The target is the bacterial cell division protein ZapB.

Target sequence: MNSEAKTVLKNYSQLVDRIKKLIIVINKQNGIKRELQKKVEELEQKLNSRVIENETLELKEELKKVKHENKILKEKETHIKTKIERLAVKLEQLHL

Starting binder: DDDDDDDDDDDDDADRFIELLKKILYILLKAVDSDGNADDALKPLERIVHKGNGKNFEDALEAFAKRNPKSGDIIEELIDAIDEIREEL

A model of the two together, with the target as the first chain:
Amino acid sequence: MNSEAKTVLKNYSQLVDRIKKLIIVINKQNGIKRELQKKVEELEQKLNSRVIENETLELKEELKKVKHENKILKEKETHIKTKIERLAVKLEQLHL
Amino acid sequence: DDDDDDDDDDDDDADRFIELLKKILYILLKAVDSDGNADDALKPLERIVHKGNGKNFEDALEAFAKRNPKSGDIIEELIDAIDEIREEL
């Protein structure tokens, strides 16, 4: 195996390691997303059962915050999906 | 009568390495789309990596390196992109 091939092998091993680490981070974010969605469901049930006065306003503010956090996580998911797809396109150009 | 020739074998081997990288990226895409068990992608990833450690993997990697004189830099660009994605999360 020549020097360039040894470099590719080393970098391939590093790439695999970094992809594994990314998958772990993605799984942690999916956990947060599930918890936030459960919170949205809980807050919507409380609002539907009608707590009047200041509690209703607090619940609406908390619901807005949790929905915003869910939106941010979804946007991150879409963004990294797009980046990964662009990497696949770059690899396709090497077939040319 | 086979349509195999020696020049196509080297190109096919380099293409096999590229296809391996694409399969790894596809597994990552499925992990991103998973609704809560991104860790389920680790077993398929290990299987692809394990199958890629044989004679066919070495031939594919060497052909890729031969066809692309800066092939180590190409893989390093992928590493940097993956690291950048992880930093954004």
């Amino acid at each position: 195996m020549n020097s360039e091939a040894k470099t590719v092998l080393k970098n391939y091993s590093q790439l695999v390691d970094r992809i594994k680490k990314l998958i772990i981070v993605i799984n942690k974010q999916n956990g947060i997303k599930r918890e936030l969605q459960k919170k949205v469901e809980e807050l919507e049930q409380k609002l539907n059962s009608r707590v009047i006065e200041n509690e209703t306003l607090e619940l609406k503010e908390e619901l807005k915050k949790v929905k915003h956090e869910n939106k941010i996580l979804k946007e991150k998911e879409t963004h990294i999906k797009t980046k990964i797809e662009r990497l696949a396109v770059k690899l396709e150009q090497l077939h040319l | 009568d086979d349509d195999d020739d020696d020049d196509d074998d080297d190109d096919d081997d380099a293409d096999r390495f590229i296809e391996l990288l694409k399969k790894i990226l596809y597994i990552l895409l499925k992990a991103v789309d998973s609704d809560g068990n991104a860790d389920d992608a680790l077993k398929p990833l290990e299987r692809i990596v394990h199958k890629g450690n044989g004679k066919n993997f070495e031939d594919a990697l060497e052909a890729f390196a031969k066809r692309n004189p800066k092939s180590g830099d190409i893989i390093e660009e992928l590493i940097d992109a993956i690291d950048e994605i992880r930093e954004e999360l």

Both the complexes and the binding outcomes described here are computed predictions, not measurements.

The first mutant makes two mutations in the binder, V32I and N68V. V32, in helix 1, rests on the target's I80 and K81, while loop residue N68 only grazes target L94. Predicted affinity rises, and both mutations are kept. I32 reaches the target's I26 and E77 as well, and V68 settles against L94. Added nonpolar contact at either site could explain the gain.

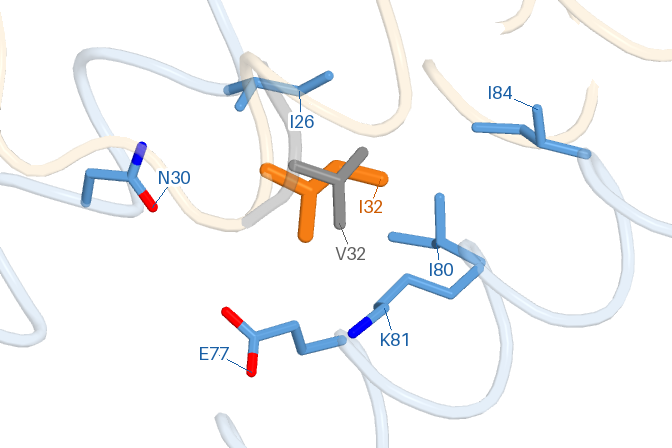
V32I beside target I26, N30, E77, I80, K81 and I84, with the old side chain gray, the new one orange and target residues blue. In every panel, a dashed line is a polar contact in that particular model; the text counts only contacts that most of the models share.

D15R and I27V both lie in helix 1, where D15 hydrogen-bonds to target H95 and I27 brushes target I23. This mutant scores above the best design so far and replaces it. R15 lies against target L96, as does the binder's A14, while contacts with H95 disappear. V27 remains peripheral. The shift toward the target's last residue may help, though the mutations are not tested separately.

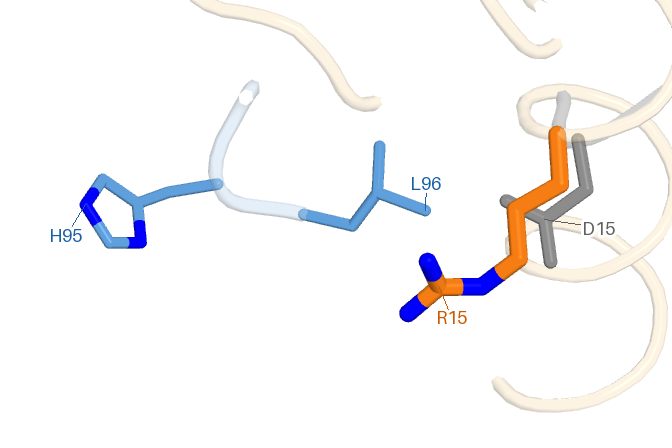
D15R with target H95 and L96.

K22I changes a lysine lying against target L91, and I79L a helix 4 residue touching target N11, Q14, L15 and R18. Predicted binding is weaker. L79 keeps those partners and I22 touches L91 and E92, but the binder's L28 and L45 both lose target I19. Disturbed packing, or losing a positive charge near E92, may be responsible.

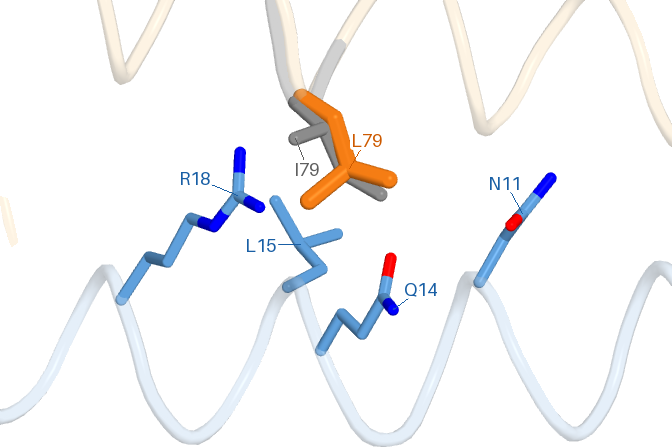
I79L with target N11, Q14, L15 and R18.

I79V shortens the same isoleucine and comes with L45Q, in helix 2, where leucine contacts target I19 and K20. Predicted affinity is essentially unchanged, and neither mutation is adopted. Q45 has no stable partner and V79 gives up N11, suggesting that these contacts are dispensable.

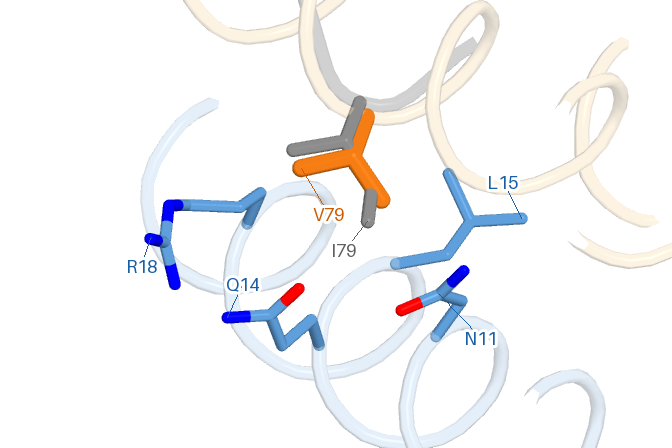
I79V with target N11, Q14, L15 and R18.

R15L replaces the arginine on target L96, and L45Y the leucine on target I19 and K20. The calculation disfavors the pair. L15 still meets L96, while Y45 trades K20 for V16. Since glutamine is tolerated at 45, tyrosine's bulk or the loss of arginine is a likelier cause than the missing K20 contact.

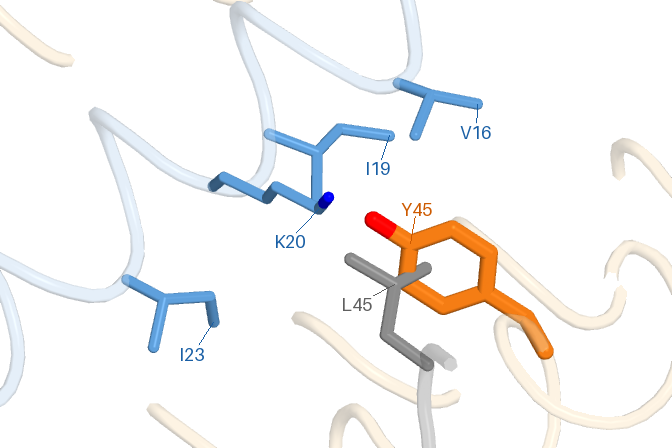
L45Y with target V16, I19, K20 and I23.

D33V and L42Y alter an aspartate salt-bridged to target K81 and a leucine resting on target K20 and I23. Predicted affinity falls. Y42 keeps both partners and adds a hydrogen bond to the K20 backbone, but V33 only skims E77 and K81, and the binder's I32 loses K81 too. The broken salt bridge is a plausible cost.

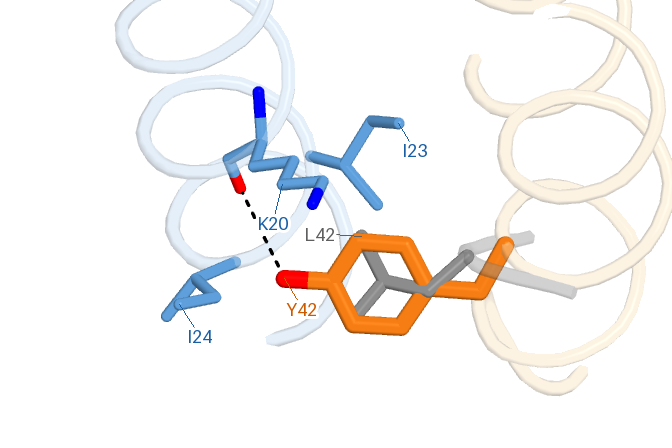
L42Y with target K20, I23 and I24.

In helix 4, E76M changes a residue that hardly reaches target N11, and I79R the isoleucine spanning target N11, Q14, L15 and R18. The mutant scores level with the best design so far, which stays. M76 remains marginal. R79 hydrogen-bonds to Q14 and still packs against L15 and R18, perhaps offsetting repulsion from R18's positive charge.

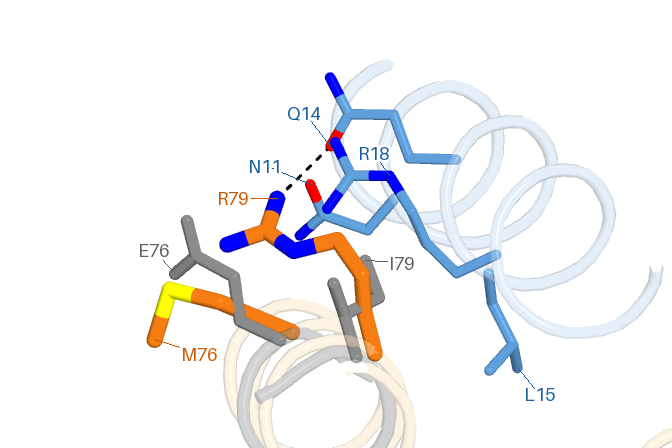
I79R and E76M with target N11, Q14, L15 and R18.

A38L enlarges a helix 2 alanine against target N27, and I75K replaces a helix 4 isoleucine nestled among target V8, N11 and L15. Predicted binding is far weaker. No reliable binding arrangement emerges, so new contacts cannot be assigned. Burying a charge beside V8 and L15 would be costly, although leucine could also crowd N27.

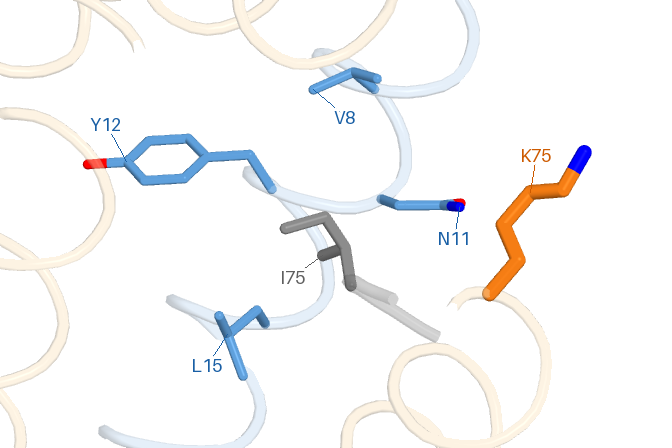
I75K, overlaid on the earlier design's pose, with target V8, N11, Y12 and L15.

D33W revisits the partner of target K81, together with N37T at a loop residue that brushes target N27. Predicted affinity is lower. T37 stays at the fringe, and W33 leans on K81 without pairing with its charge. Extra surface apparently does not replace the salt bridge.

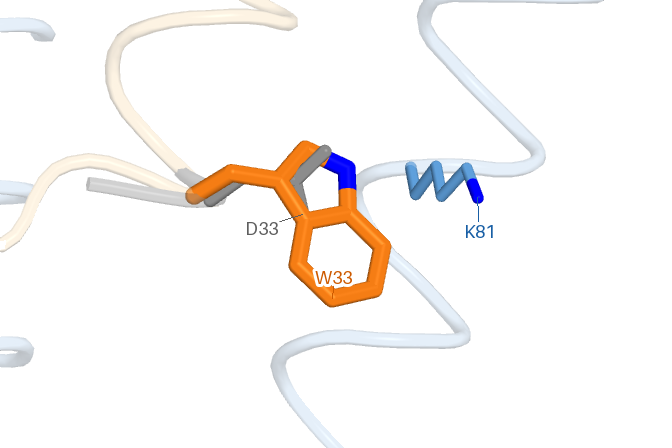
D33W with target K81.

R15V and D33E change the residues facing target L96 and K81, respectively. This mutant scores below the best design so far. V15 scarcely reaches L96, and E33 touches K81 but forms no salt bridge despite its negative charge. Side-chain length may matter at either position.

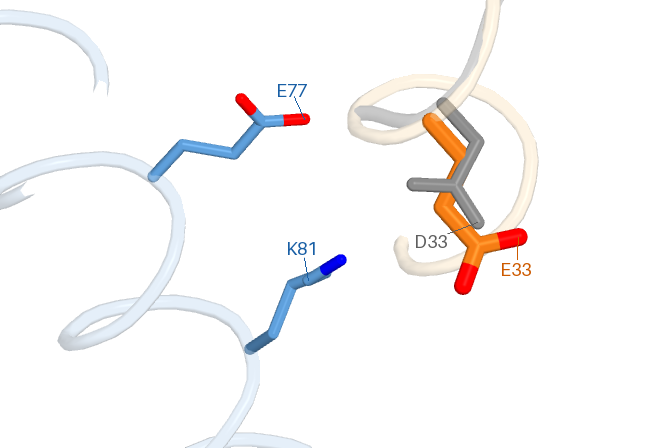
D33E with target E77 and K81.

V27F alters a residue barely in reach of target I23, and G72N a helix 4 glycine whose backbone hydrogen-bonds to target N11. Predicted affinity drops. N72 still bonds to N11, but F27 finds no steady partner. The binder's L28 loses target I19 and I23, and its F17 loses V8, so the larger side chains may disrupt packing.

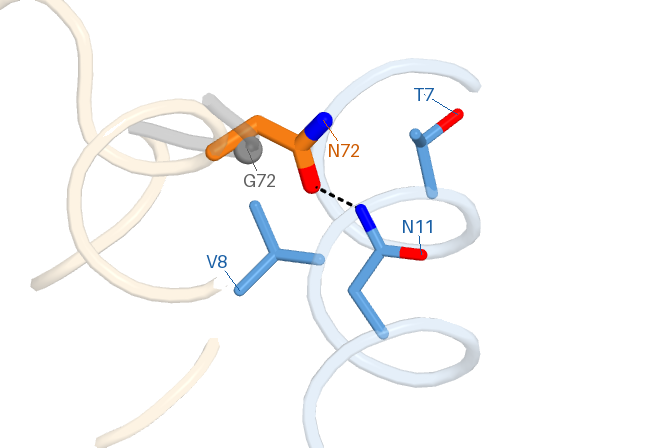
G72N with target T7, V8 and N11.

A41R replaces an alanine on target I23, and E88R a glutamate that hydrogen-bonds to target H79 and forms a salt bridge with K83. The calculation disfavors this mutant. R41 makes little contact with I23, and R88 loses both interactions while placing a positive charge near K83. Turning attraction into repulsion probably contributes.

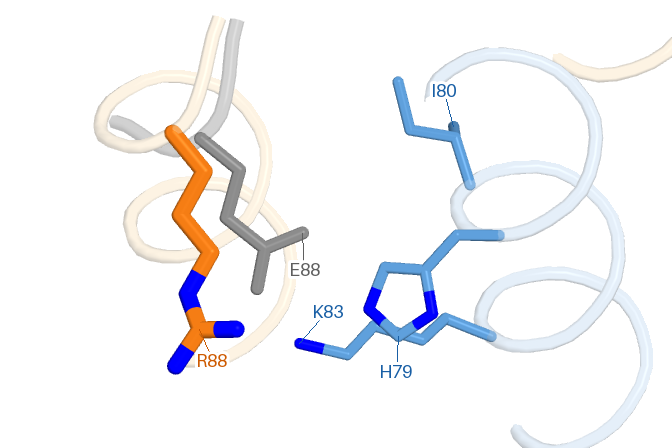
E88R with target H79, I80 and K83.

F64N changes a helix 3 phenylalanine on target V8, and I74M a helix 4 isoleucine on target L94. Predicted affinity falls sharply. N64 has no lasting target contact, and M74 moves from L94 to L91. Removing a large aromatic from this nonpolar patch is a likely cause, though methionine may share the blame.

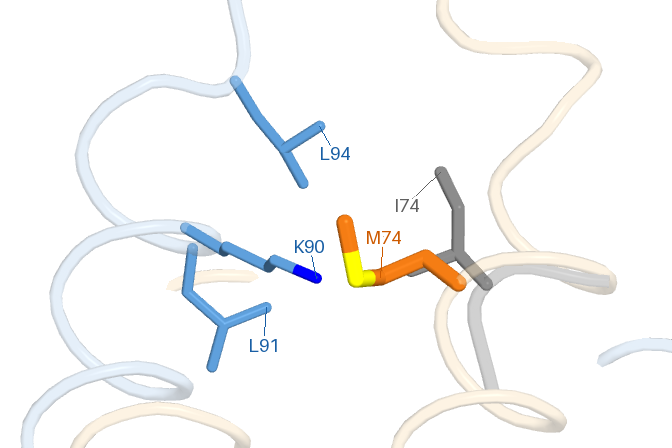
I74M with target K90, L91 and L94.

D11N neutralizes an aspartate against target L96, while I32M changes the isoleucine touching target I26, E77, I80 and K81. Predicted binding is about the same, and the mutant is set aside. Both new residues keep their partners, suggesting that position 11 needs no charge and that 32 accepts another sizable nonpolar side chain.

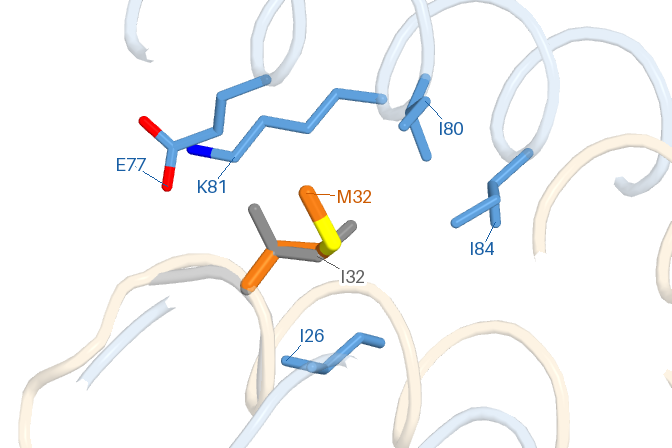
I32M with target I26, E77, I80, K81 and I84.

L28I modifies a helix 1 leucine among target I19, L22, I23 and I84, and L61V a helix 3 leucine on target A5, V8 and L9. The calculation favors this mutant, making it the best design so far. I28 gives up I23 and V61 gives up L9, while the binder's Y26, A31 and E58 pick up target A88, I23 and M1, respectively. With other contacts lost too, the gain has no clear explanation, but the helices may seat better.

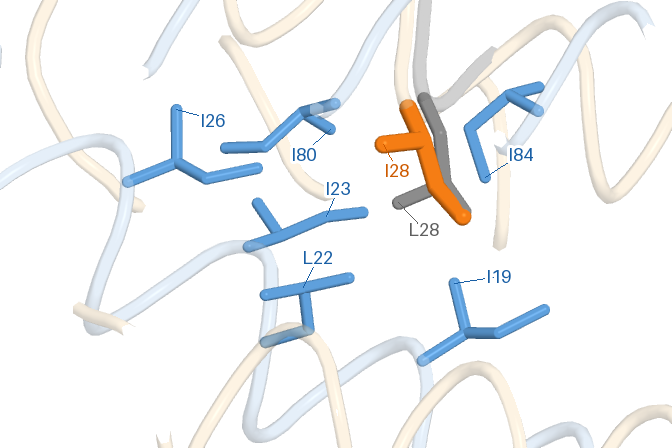
L28I with target I19, L22, I23, I26, I80 and I84.

I32E replaces the isoleucine on target I26, E77, I80 and K81, and E88V the glutamate bonded to target H79 and K83. Predicted affinity is lower. E32 gains a backbone hydrogen bond to N30 but loses I26 and K81, and V88 only grazes K76 and H79. The binder's D33 also loses its bridge to K81. Poorer nonpolar packing and two broken salt bridges could all contribute.

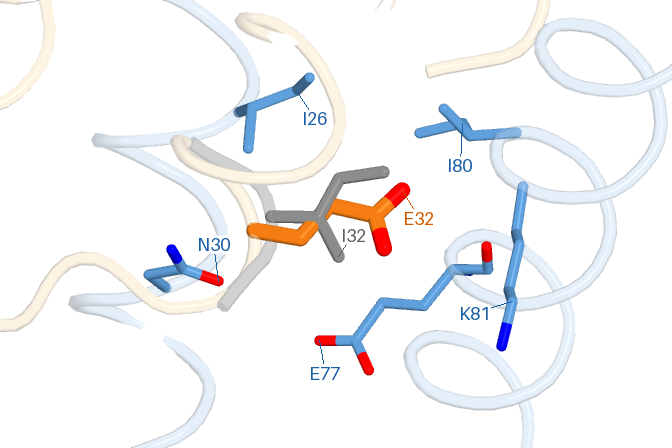
I32E with target I26, N30, E77, I80 and K81.

The best design overall carries V32I, N68V, D15R, I27V, L28I and L61V. It scores far above the start, with a confidently predicted interface.

Final binder: DDDDDDDDDDDDDARRFIELLKKILYVILKAIDSDGNADDALKPLERIVHKGNGKNFEDAVEAFAKRVPKSGDIIEELIDAIDEIREEL

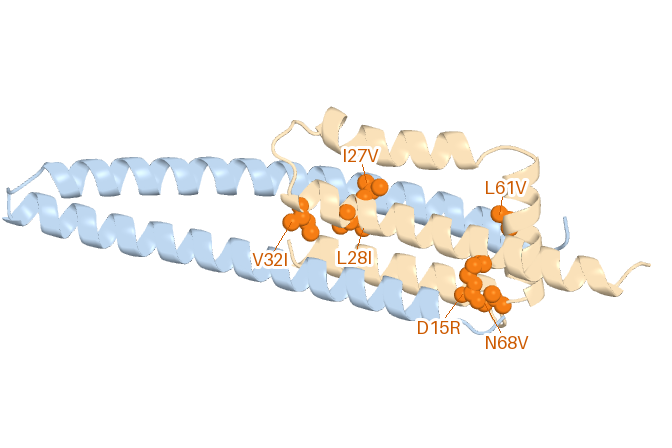
The final complex, with the target pale blue, the binder pale orange and side chains that differ from the start as orange spheres.

The predictions favor a binder that covers nonpolar residues on both target helices, from V8, Y12, L15, I19 and L22 to I80, I84, L87, L91 and L94. Because every mutant pairs two mutations, individual preferences remain inferences. On the binder, they point to an aromatic at 64, isoleucine at 75, isoleucine or methionine at 32, and branched nonpolar residues at 28, 61 and 68. Binder F17, L21, L78, I82 and I85 also carry the modeled interface but are untested.

Among charged positions, the calculation favors aspartate at 33 for target K81, glutamate at 88 for target H79 and K83, and arginine over leucine or valine at 15. Binder position 79 tolerates valine or arginine, and 45 tolerates glutamine. It is disfavored to break those two salt bridges, introduce charge at 32 or 75, or make 64 small and polar. Larger side chains at 27, 38, 41, 42, 45 and 72 appear only in mutants with weaker predicted binding.